# Fitting a nanobody to a helical surface of a bacterial lysozyme

A shallow, largely nonpolar surface poses a particular chemical problem. It offers few charges or hydrogen-bonding groups to steer a partner, so a binder must exclude water by matching its shape. The site considered here, on a lysozyme from a Pseudomonadota bacterium, is built from helices and short loops, with polar side chains around a hydrophobic middle. The binder is a nanobody, and residues are numbered sequentially along each chain rather than by an antibody scheme.

Target sequence: MIDEFEAVQRLSLHEGIRLQPYRCPRGFLTIGVGRNLQTNPLSREEIKILGRRDLSSGITRQEAFFLLRGDIRRTLEKCRKEIPFFDNLDDERQYVLVDMAFNMGIGGLLKFQKMLAFIGVGNYRQAAAELLSSRYARQVRIRAERLAQTLQTGRWRL

Starting nanobody: QVQLVESGGGSVQAGGSLRLSCAASGVRYRILAAGWFRQAPGKQREFVAAIESDSDRTYYADSVKGRFTITRDNAKNTMYLQMDSLKPEDTAVYYCNAFGVSSLGRLALYWGQGTQVTVSS

Folding the sequences together gives this model.
């Protein structure tokens, strides 16, 4: 997997950073870098480190990155557990899958069966084509283009 | 429990041909795609060819296109790689793999143990 600080920067670019509570497009209470507080409430450990459970007054940028690092680690763990080839991928292609799972959840990522099959057999060109032809790609546009290019080439570019 | 067993490797002169087989056995996931990789000493593993199970559409690395042909026999659960016009740079261990999905949506990737192909000048 790529360096955690690099993953924080890339996901912050794709998700944005909000220091006050807001509603995401699906109507869920959200804060920081895409942290859905309703489906992913603060853990006991997160409450202890933040020193509070009520975020209605907002968070700092550093608190947003703290929450994001925790979400990245949990997403990475889910990918390793559910995707049989995950540990055999290079760092950049691992990031593509983590970015997608962060955005849509691991269950959503696992529905990309043809893309995952092509990644698994090493046909990265066709894996990228499957991603770009998806409804997801039409919804997120440039994000999907960056992820597909990285999937095809093994190299991240803006 | 699915096992993939490669066979058909060996030594040939440049310009020669080999046919690799990849036989699958065991409990079934639905296979979505299968393929071949190769790894030469000191090099990274390289994609060679793949076949998509539902369409039988085939895909090839540029370095083997026109020389290698991947096929599948569903009745025998066996995949083949016909390798023609072999070159010394085709020398590698060849691995087959298959990606499957269970009826419950669980994913699996299966690998063979590899078969040596050696092409001498």
């Amino acid at each position: 997997m790529i360096d955690e600080f690099e993953a924080v920067q890339r996901l912050s670019l794709h998700e944005g950073i909000r220091l006050q509570p807001y509603r995401c497009p699906r109507g869920f209470l959200t804060i920081g870098v895409g942290r859905n507080l309703q489906t992913n409430p603060l853990s006991r450990e997160e409450i202890k480190i933040l020193g509070r459970r009520d975020l209605s007054s907002g968070i700092t940028r550093q608190e947003a990155f703290f929450l994001l690092r925790g979400d990245i680690r949990r997403t990475l763990e889910k990918c390793r557990k559910e995707i049989p080839f995950f540990d055999n991928l290079d760092d950049e292609r691992q990031y593509v899958l983590v970015d997608m799972a962060f955005n849509m959840g691991i269950g959503g990522l696992l529905k990309f069966q043809k893309m995952l099959a092509f990644i698994g057999v090493g046909n990265y060109r066709q894996a990228a084509a499957e991603l770009l032809s998806s409804r997801y790609a039409r919804q997120v546009r440039i994000r999907a283009e960056r992820l597909a290019q990285t999937l095809q080439t093994g190299r991240w570019r803006l | 429990q699915v096992q993939l067993v490669e066979s058909g490797g060996g030594s040939v002169q440049a310009g020669g041909s080999l046919r690799l087989s990849c036989a699958a056995s065991g409990v079934r996931y639905r296979i979505l795609a299968a393929g071949w990789f190769r790894q030469a000493p000191g090099k990274q593993r390289e994609f060679v060819a793949a076949i998509e199970s539902d369409s039988d559409r085939t895909y090839y690395a540029d370095s083997v296109k026109g020389r290698f042909t991947i096929t599948r026999d569903n009745a025998k659960n066996t995949m083949y790689l016909q390798m023609d016009s072999l070159k010394p740079e085709d020398t590698a261990v060849y691995y087959c793999n298959a990606f499957g999905v269970s009826s419950l949506g669980r994913l699996a990737l299966y690998w063979g143990q590899g078969t040596q192909v050696t092409v001498s000048s």

The structures and binding effects that follow are a prediction model's plausible estimates, not measurements.

In the starting complex, CDR3 residues F99, L107 and L109 cover a patch formed by the target's P84, F85, L110, L116, A117 and G120. The binder's A33, F37 and N97 gather around target V121. From CDR2, E52 and Y59 meet target F118, and E52 also forms a salt bridge with target K114.

Each variant is compared with the parent sequence, meaning the best design up to that point. All mutations are in the nanobody.

## L107V and L109P

Together, L107V and L109P are predicted to weaken binding greatly. In the parent, these CDR3 leucines flank target P84, with L107 also reaching L110, and L109 reaching F85 and G120. The variant cannot be placed reliably on the target, so its contacts are unknown. Valine shortens a side chain, while proline restricts the backbone and removes an amide hydrogen. Either could disturb the loop, and the parent is kept.

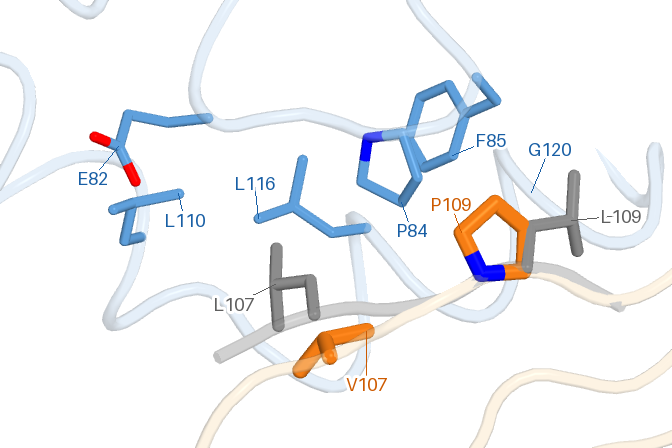
L107V and L109P laid onto the parent's pose near target P84, F85, L110 and G120, with old side chains gray, new ones orange and target residues blue. In every panel, a dashed line is a polar contact in that particular model; the text follows the consensus of the predictions, so the two can differ.

## A34V and L107I

With A34V and L107I, predicted binding is sharply reduced. A34, in CDR1, only grazes target V121, while L107 rests against target P84 and L110. Again no dependable complex emerges. Both mutations introduce branching next to the backbone, which might cause crowding, but the pair cannot show which matters. Neither is retained.

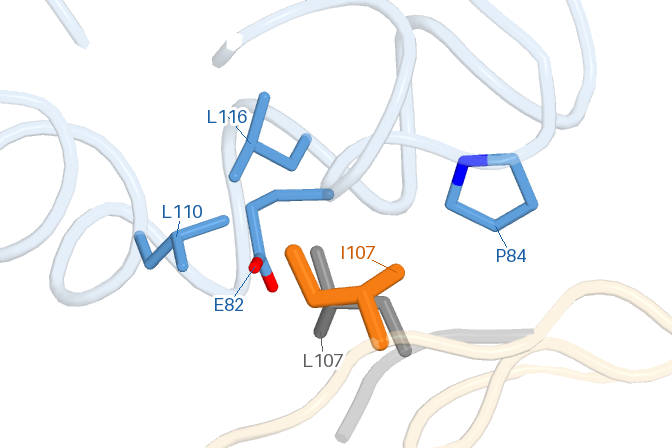
L107I beside target E82, P84, L110 and L116.

## E52V and F99L

The variant carrying E52V and F99L is predicted to bind worse. In CDR2, valine keeps the contact with target F118 but cannot form the salt bridge to K114. In CDR3, leucine still meets target F85 and A117 but no longer reaches L116.

Other contacts shift too. Binder R30 gains a hydrogen bond to target Q113, A50 replaces A33 against target V121, and framework F47 leaves target G122 and N123. The cost may lie in this wider rearrangement, and the parent stands.

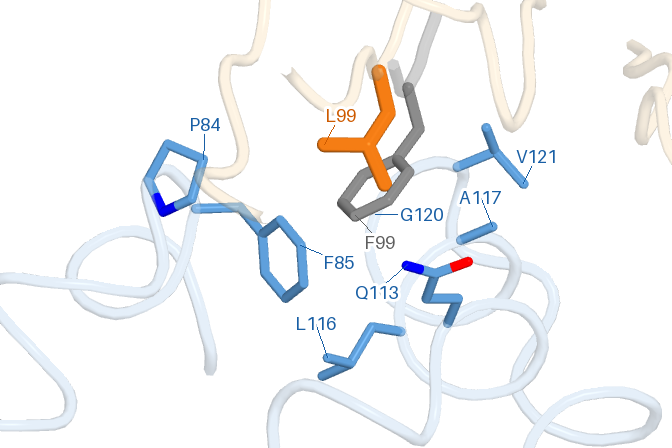
F99L among target F85, L116, A117 and their neighbors.

## A108S

A108S is expected to hurt binding. This CDR3 residue makes only glancing contact with target P84, whether as alanine or serine, so the contacts do not explain the result. Alanine stays.

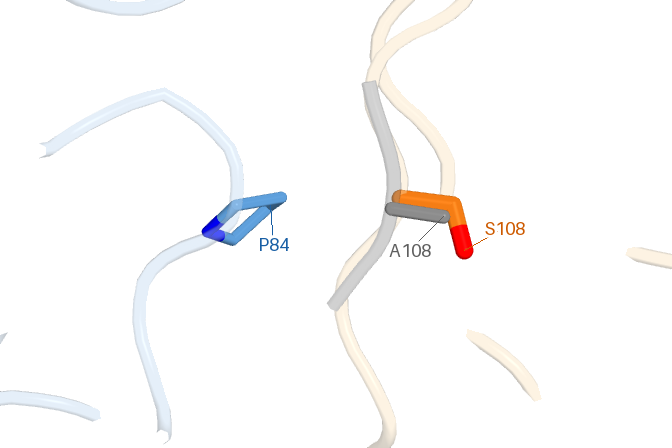
A108S next to target P84.

## S53G and L109F

Predicted binding is improved by S53G with L109F. Position 53, in CDR2, has no persistent target contact before or after. F109 meets the same target residues as leucine did: P84, F85 and G120. A flat ring may cover them well, or glycine may let CDR2 relax, but the two effects are not separated.

Binder A33 gains contact with target A117, while E52 loses its salt bridge to target K114, so that ion pair appears dispensable. Both mutations enter the parent sequence.

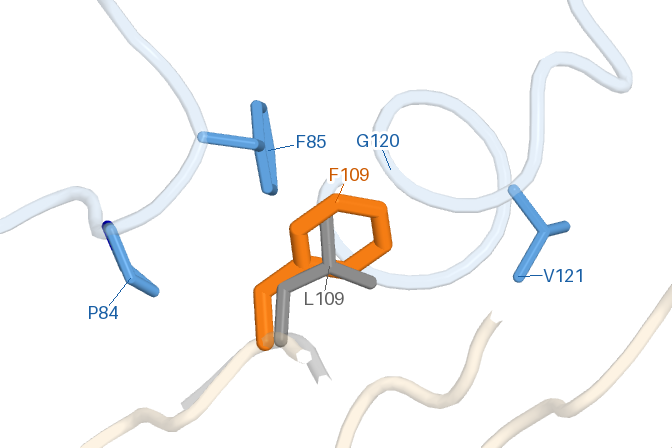
L109F against target P84, F85, G120 and V121.

## L107I

On its own, L107I is predicted to strengthen binding. In the current parent, L107 touches only target P84, whereas isoleucine also reaches L110. Binder V101 picks up target Q113, although A33 loses A117 and V121.

Leucine and isoleucine are isomers, so the gain probably reflects shape. The result also casts suspicion on A34V in the earlier pairing, though the background has since changed. I107 is carried forward.

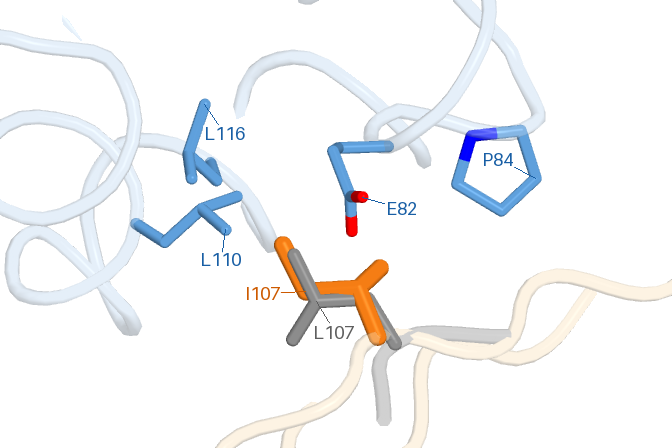
L107I with target E82, P84, L110 and L116.

## Y59F and I107V

Y59F with I107V leaves predicted binding essentially unchanged. Without its hydroxyl, the CDR2 ring at 59 still lies against target F118 and Q126, and adds N123. V107 keeps target P84 and L110. Binder A33 regains target A117 and V121, while E52 comes near the like-charged target E130.

Both mutations look tolerable, although opposing effects could cancel. Valine's acceptability here suggests that L109P was the disruptive member of the first variant. The parent keeps Y59 and I107.

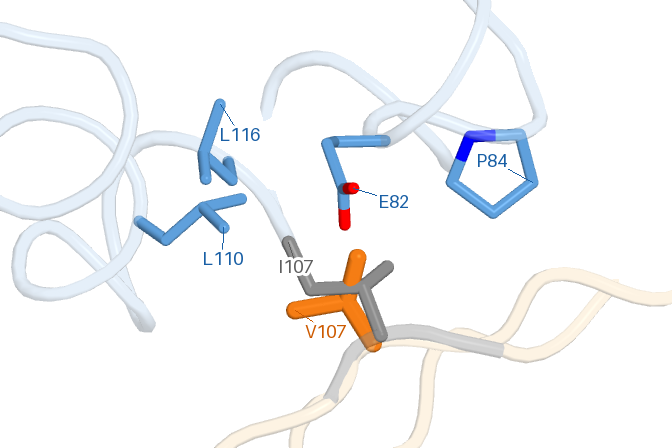
I107V near target E82, P84, L110 and L116.

## N97P

N97P reduces predicted binding. Asparagine at this position, at the base of CDR3, contacts target V121, and so does proline. The contacts therefore offer no explanation, but proline's missing amide hydrogen and constrained backbone may disturb the strand leading into the loop. N97 remains.

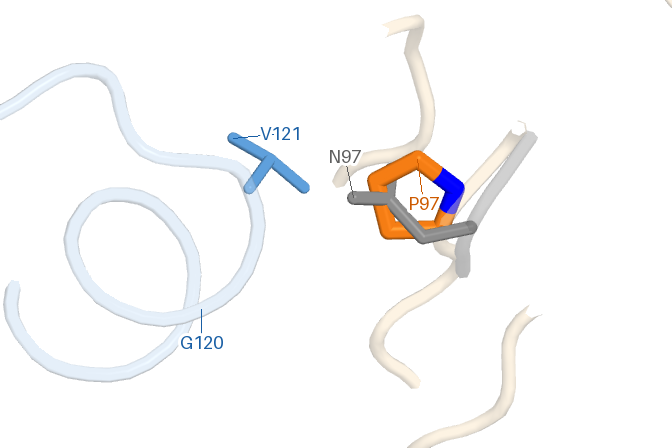
N97P beside target G120 and V121.

## N97E

N97E is predicted to bind far worse than the parent. Glutamate also contacts target V121, but it brings a longer, negatively charged side chain against a nonpolar one and gains no salt bridge with the target. Stripping water from an unpaired carboxylate is costly, which plausibly accounts for the large penalty. Asparagine is again kept.

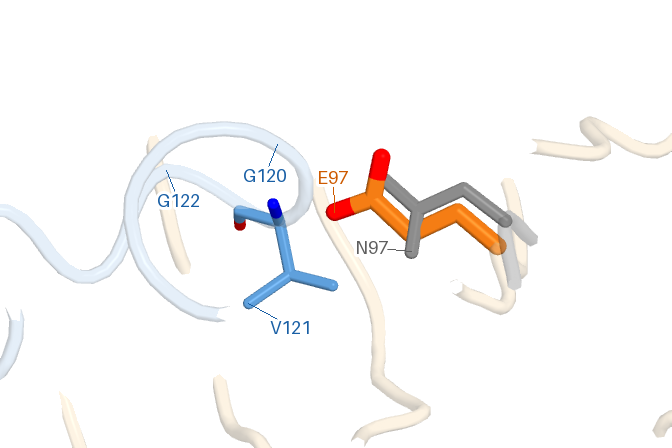
N97E with target G120, V121 and G122.

## F99V and I107Y

The combination of F99V and I107Y is expected to help binding. V99 keeps target F85 and A117, gives up L116 and gains G120. Y107 holds target P84 and L110, extends to Q113 and L116, and forms a hydrogen bond to the backbone of L110. In CDR1, L32 and A33 gain target A117, and A33 also meets V121, while binder V101 releases target Q113.

Target L116 thus passes from one CDR3 residue to another. Shrinking residue 99 may make room for the tyrosine, which can both cover nonpolar surface and satisfy a backbone polar group. F99L also lost L116, but with nothing taking its place. Neither mutation can be credited alone, and both join the parent sequence.

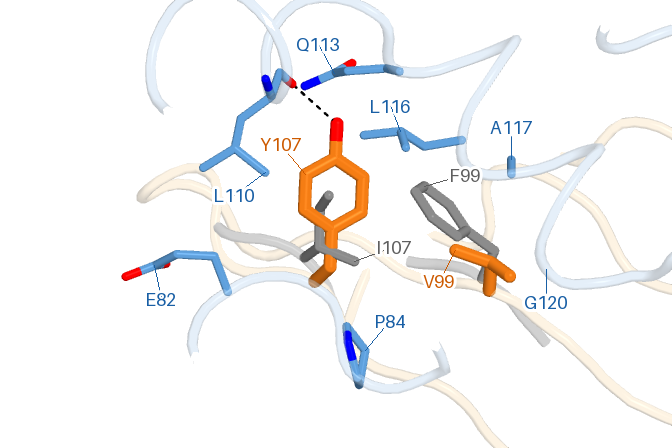
I107Y and F99V around target P84, L110, Q113, L116, A117 and G120.

## D54Y

Predicted binding is about the same with D54Y. The CDR2 aspartate scarcely reaches target K114, whereas tyrosine lies against it. A flexible lysine at the rim may simply offer little to gain from extra contact. D54 is retained.

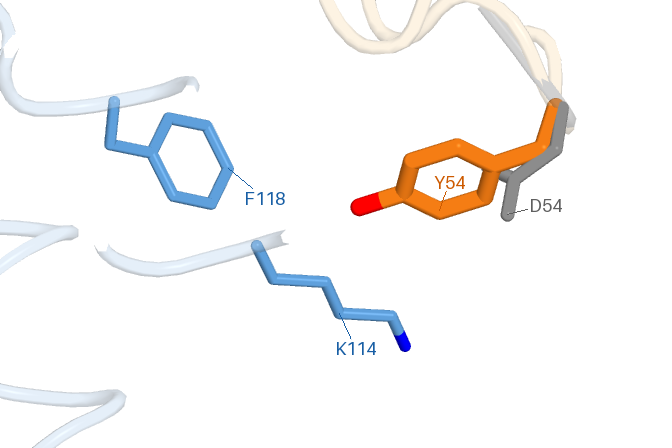
D54Y near target K114 and F118.

## Y59I and V101Q

Y59I together with V101Q is predicted to weaken binding severely. In CDR3, Q101 turns a marginal contact with target Q113 into a closer one with a hydrogen bond. In CDR2, however, I59 leaves target F118 and Q126 for N123 and R125. The parent's salt bridge between framework D62 and target R125 disappears, and binder F109 loses target G120, while F37 gains target V121.

Since phenylalanine at 59 preserved the F118 contact, loss of the ring is a likely cause, though it is not isolated. A new hydrogen bond does not guarantee a better interface, and the parent is unchanged.

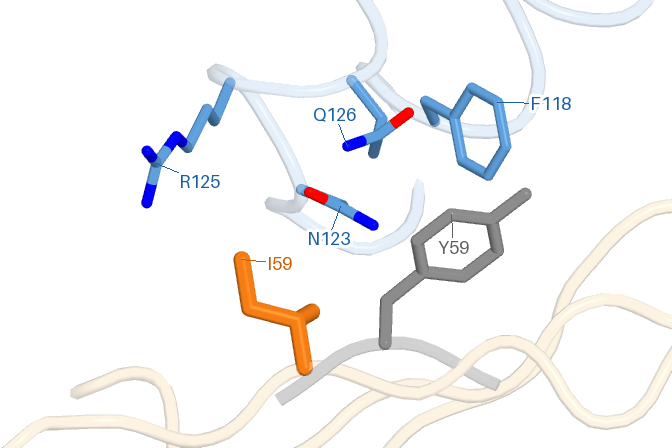
Y59I among target F118, N123, R125 and Q126.

## A50Y

A50Y causes a large drop in predicted binding. The CDR2 alanine sits just at the edge of contact with target V121, and with tyrosine the model finds no reliable arrangement of the two proteins. A light contact need not mean free space: the ring probably cannot fit between them. A50 stays.

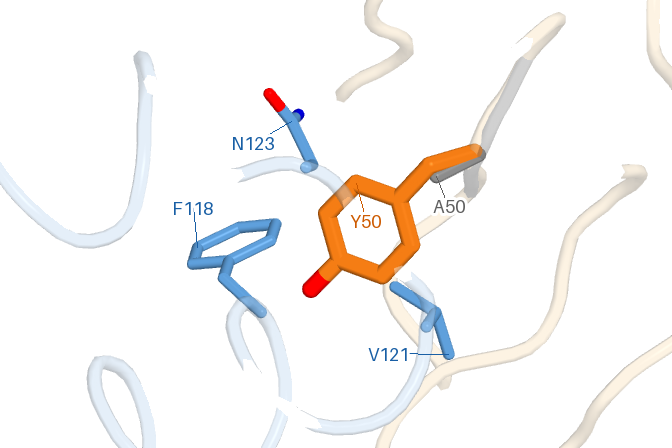
A50Y laid onto the parent's pose, with target F118, V121 and N123.

## G35K and Y59R

G35K with Y59R is expected to hurt binding badly. In the parent, G35 of CDR1 only brushes target V121, and Y59 covers target F118 and Q126. The variant's placement is too uncertain to assign contacts. Lysine may force bulk and charge into a tight nonpolar space, while arginine replaces the ring and adds positive charge near target R125. Either could be responsible, and neither is adopted.

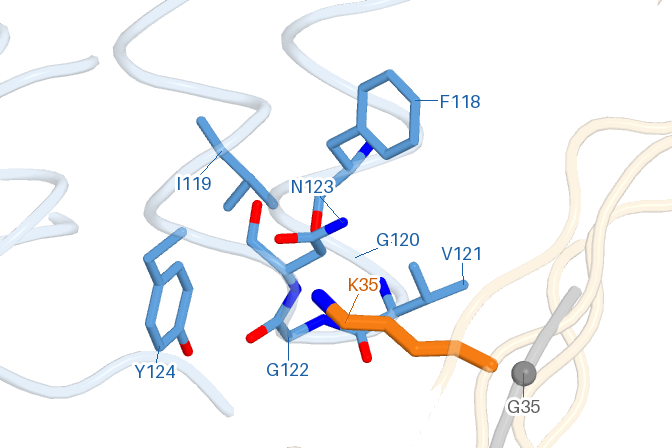
G35K laid onto the parent's pose, beside target residues F118 through Y124.

## F109V

F109V makes no appreciable difference to predicted binding. Valine keeps target P84 and F85 but falls short of G120. In this parent, an aromatic ring at 109 appears unnecessary, perhaps because binder V99 also covers target G120. The parent keeps F109.

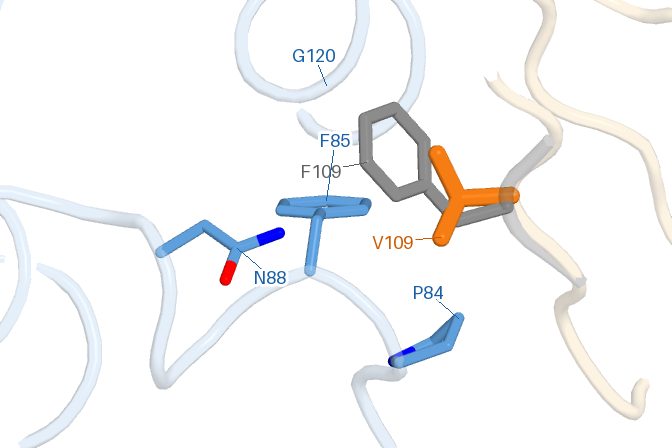
F109V with target P84, F85, N88 and G120.

## F109Y

With F109Y, predicted binding again holds steady. Tyrosine meets target P84, F85 and G120 just as phenylalanine does, and its hydroxyl gains no hydrogen bond to the target. The position seems to accept several sizes of largely nonpolar side chain. F109 remains.

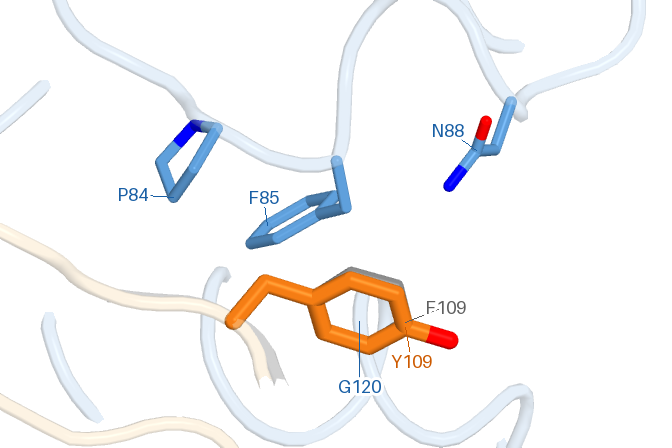
F109Y with target P84, F85, N88 and G120.

## The resulting design

The best design carries S53G, F99V, L107Y and L109F relative to the start. It is predicted to bind far better than the starting nanobody, and its interface is modelled with confidence.

Final nanobody: QVQLVESGGGSVQAGGSLRLSCAASGVRYRILAAGWFRQAPGKQREFVAAIEGDSDRTYYADSVKGRFTITRDNAKNTMYLQMDSLKPEDTAVYYCNAVGVSSLGRYAFYWGQGTQVTVSS

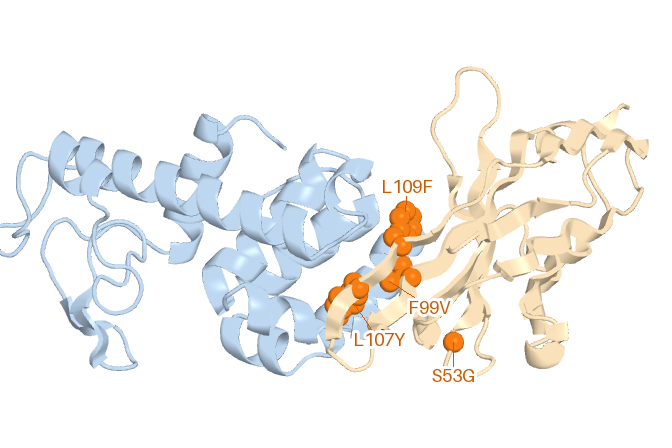
The final complex, with the target pale blue, the binder pale orange and side chains that differ from the start as orange spheres.

## What this target asks of a binder

The predictions favor well-fitted CDR3 coverage of the target's hydrophobic patch. Tyrosine at 107, paired with valine at 99, spans target P84, L110, Q113 and L116 and hydrogen-bonds to the backbone, while V99 covers F85, A117 and G120. Position 109 calls for a nonpolar or aromatic side chain against target P84 and F85, with proline best avoided.

Around target V121, the predictions favor small or neutral binder residues: A33, A50, N97 and probably A34 and G35. Bulk at 50, proline or glutamate at 97, and serine at 108 are all disfavored.

Toward the edges, an aromatic ring at 59 appears to suit target F118 and Q126. Binder L32 covers target Q113 and A117, framework F47 rests on G122 and N123, and D62 pairs with R125. Contacts with target K114 seem optional. Overall, the predictions favor a close fit over the nonpolar center, without crowding or unpaired charge beside target V121.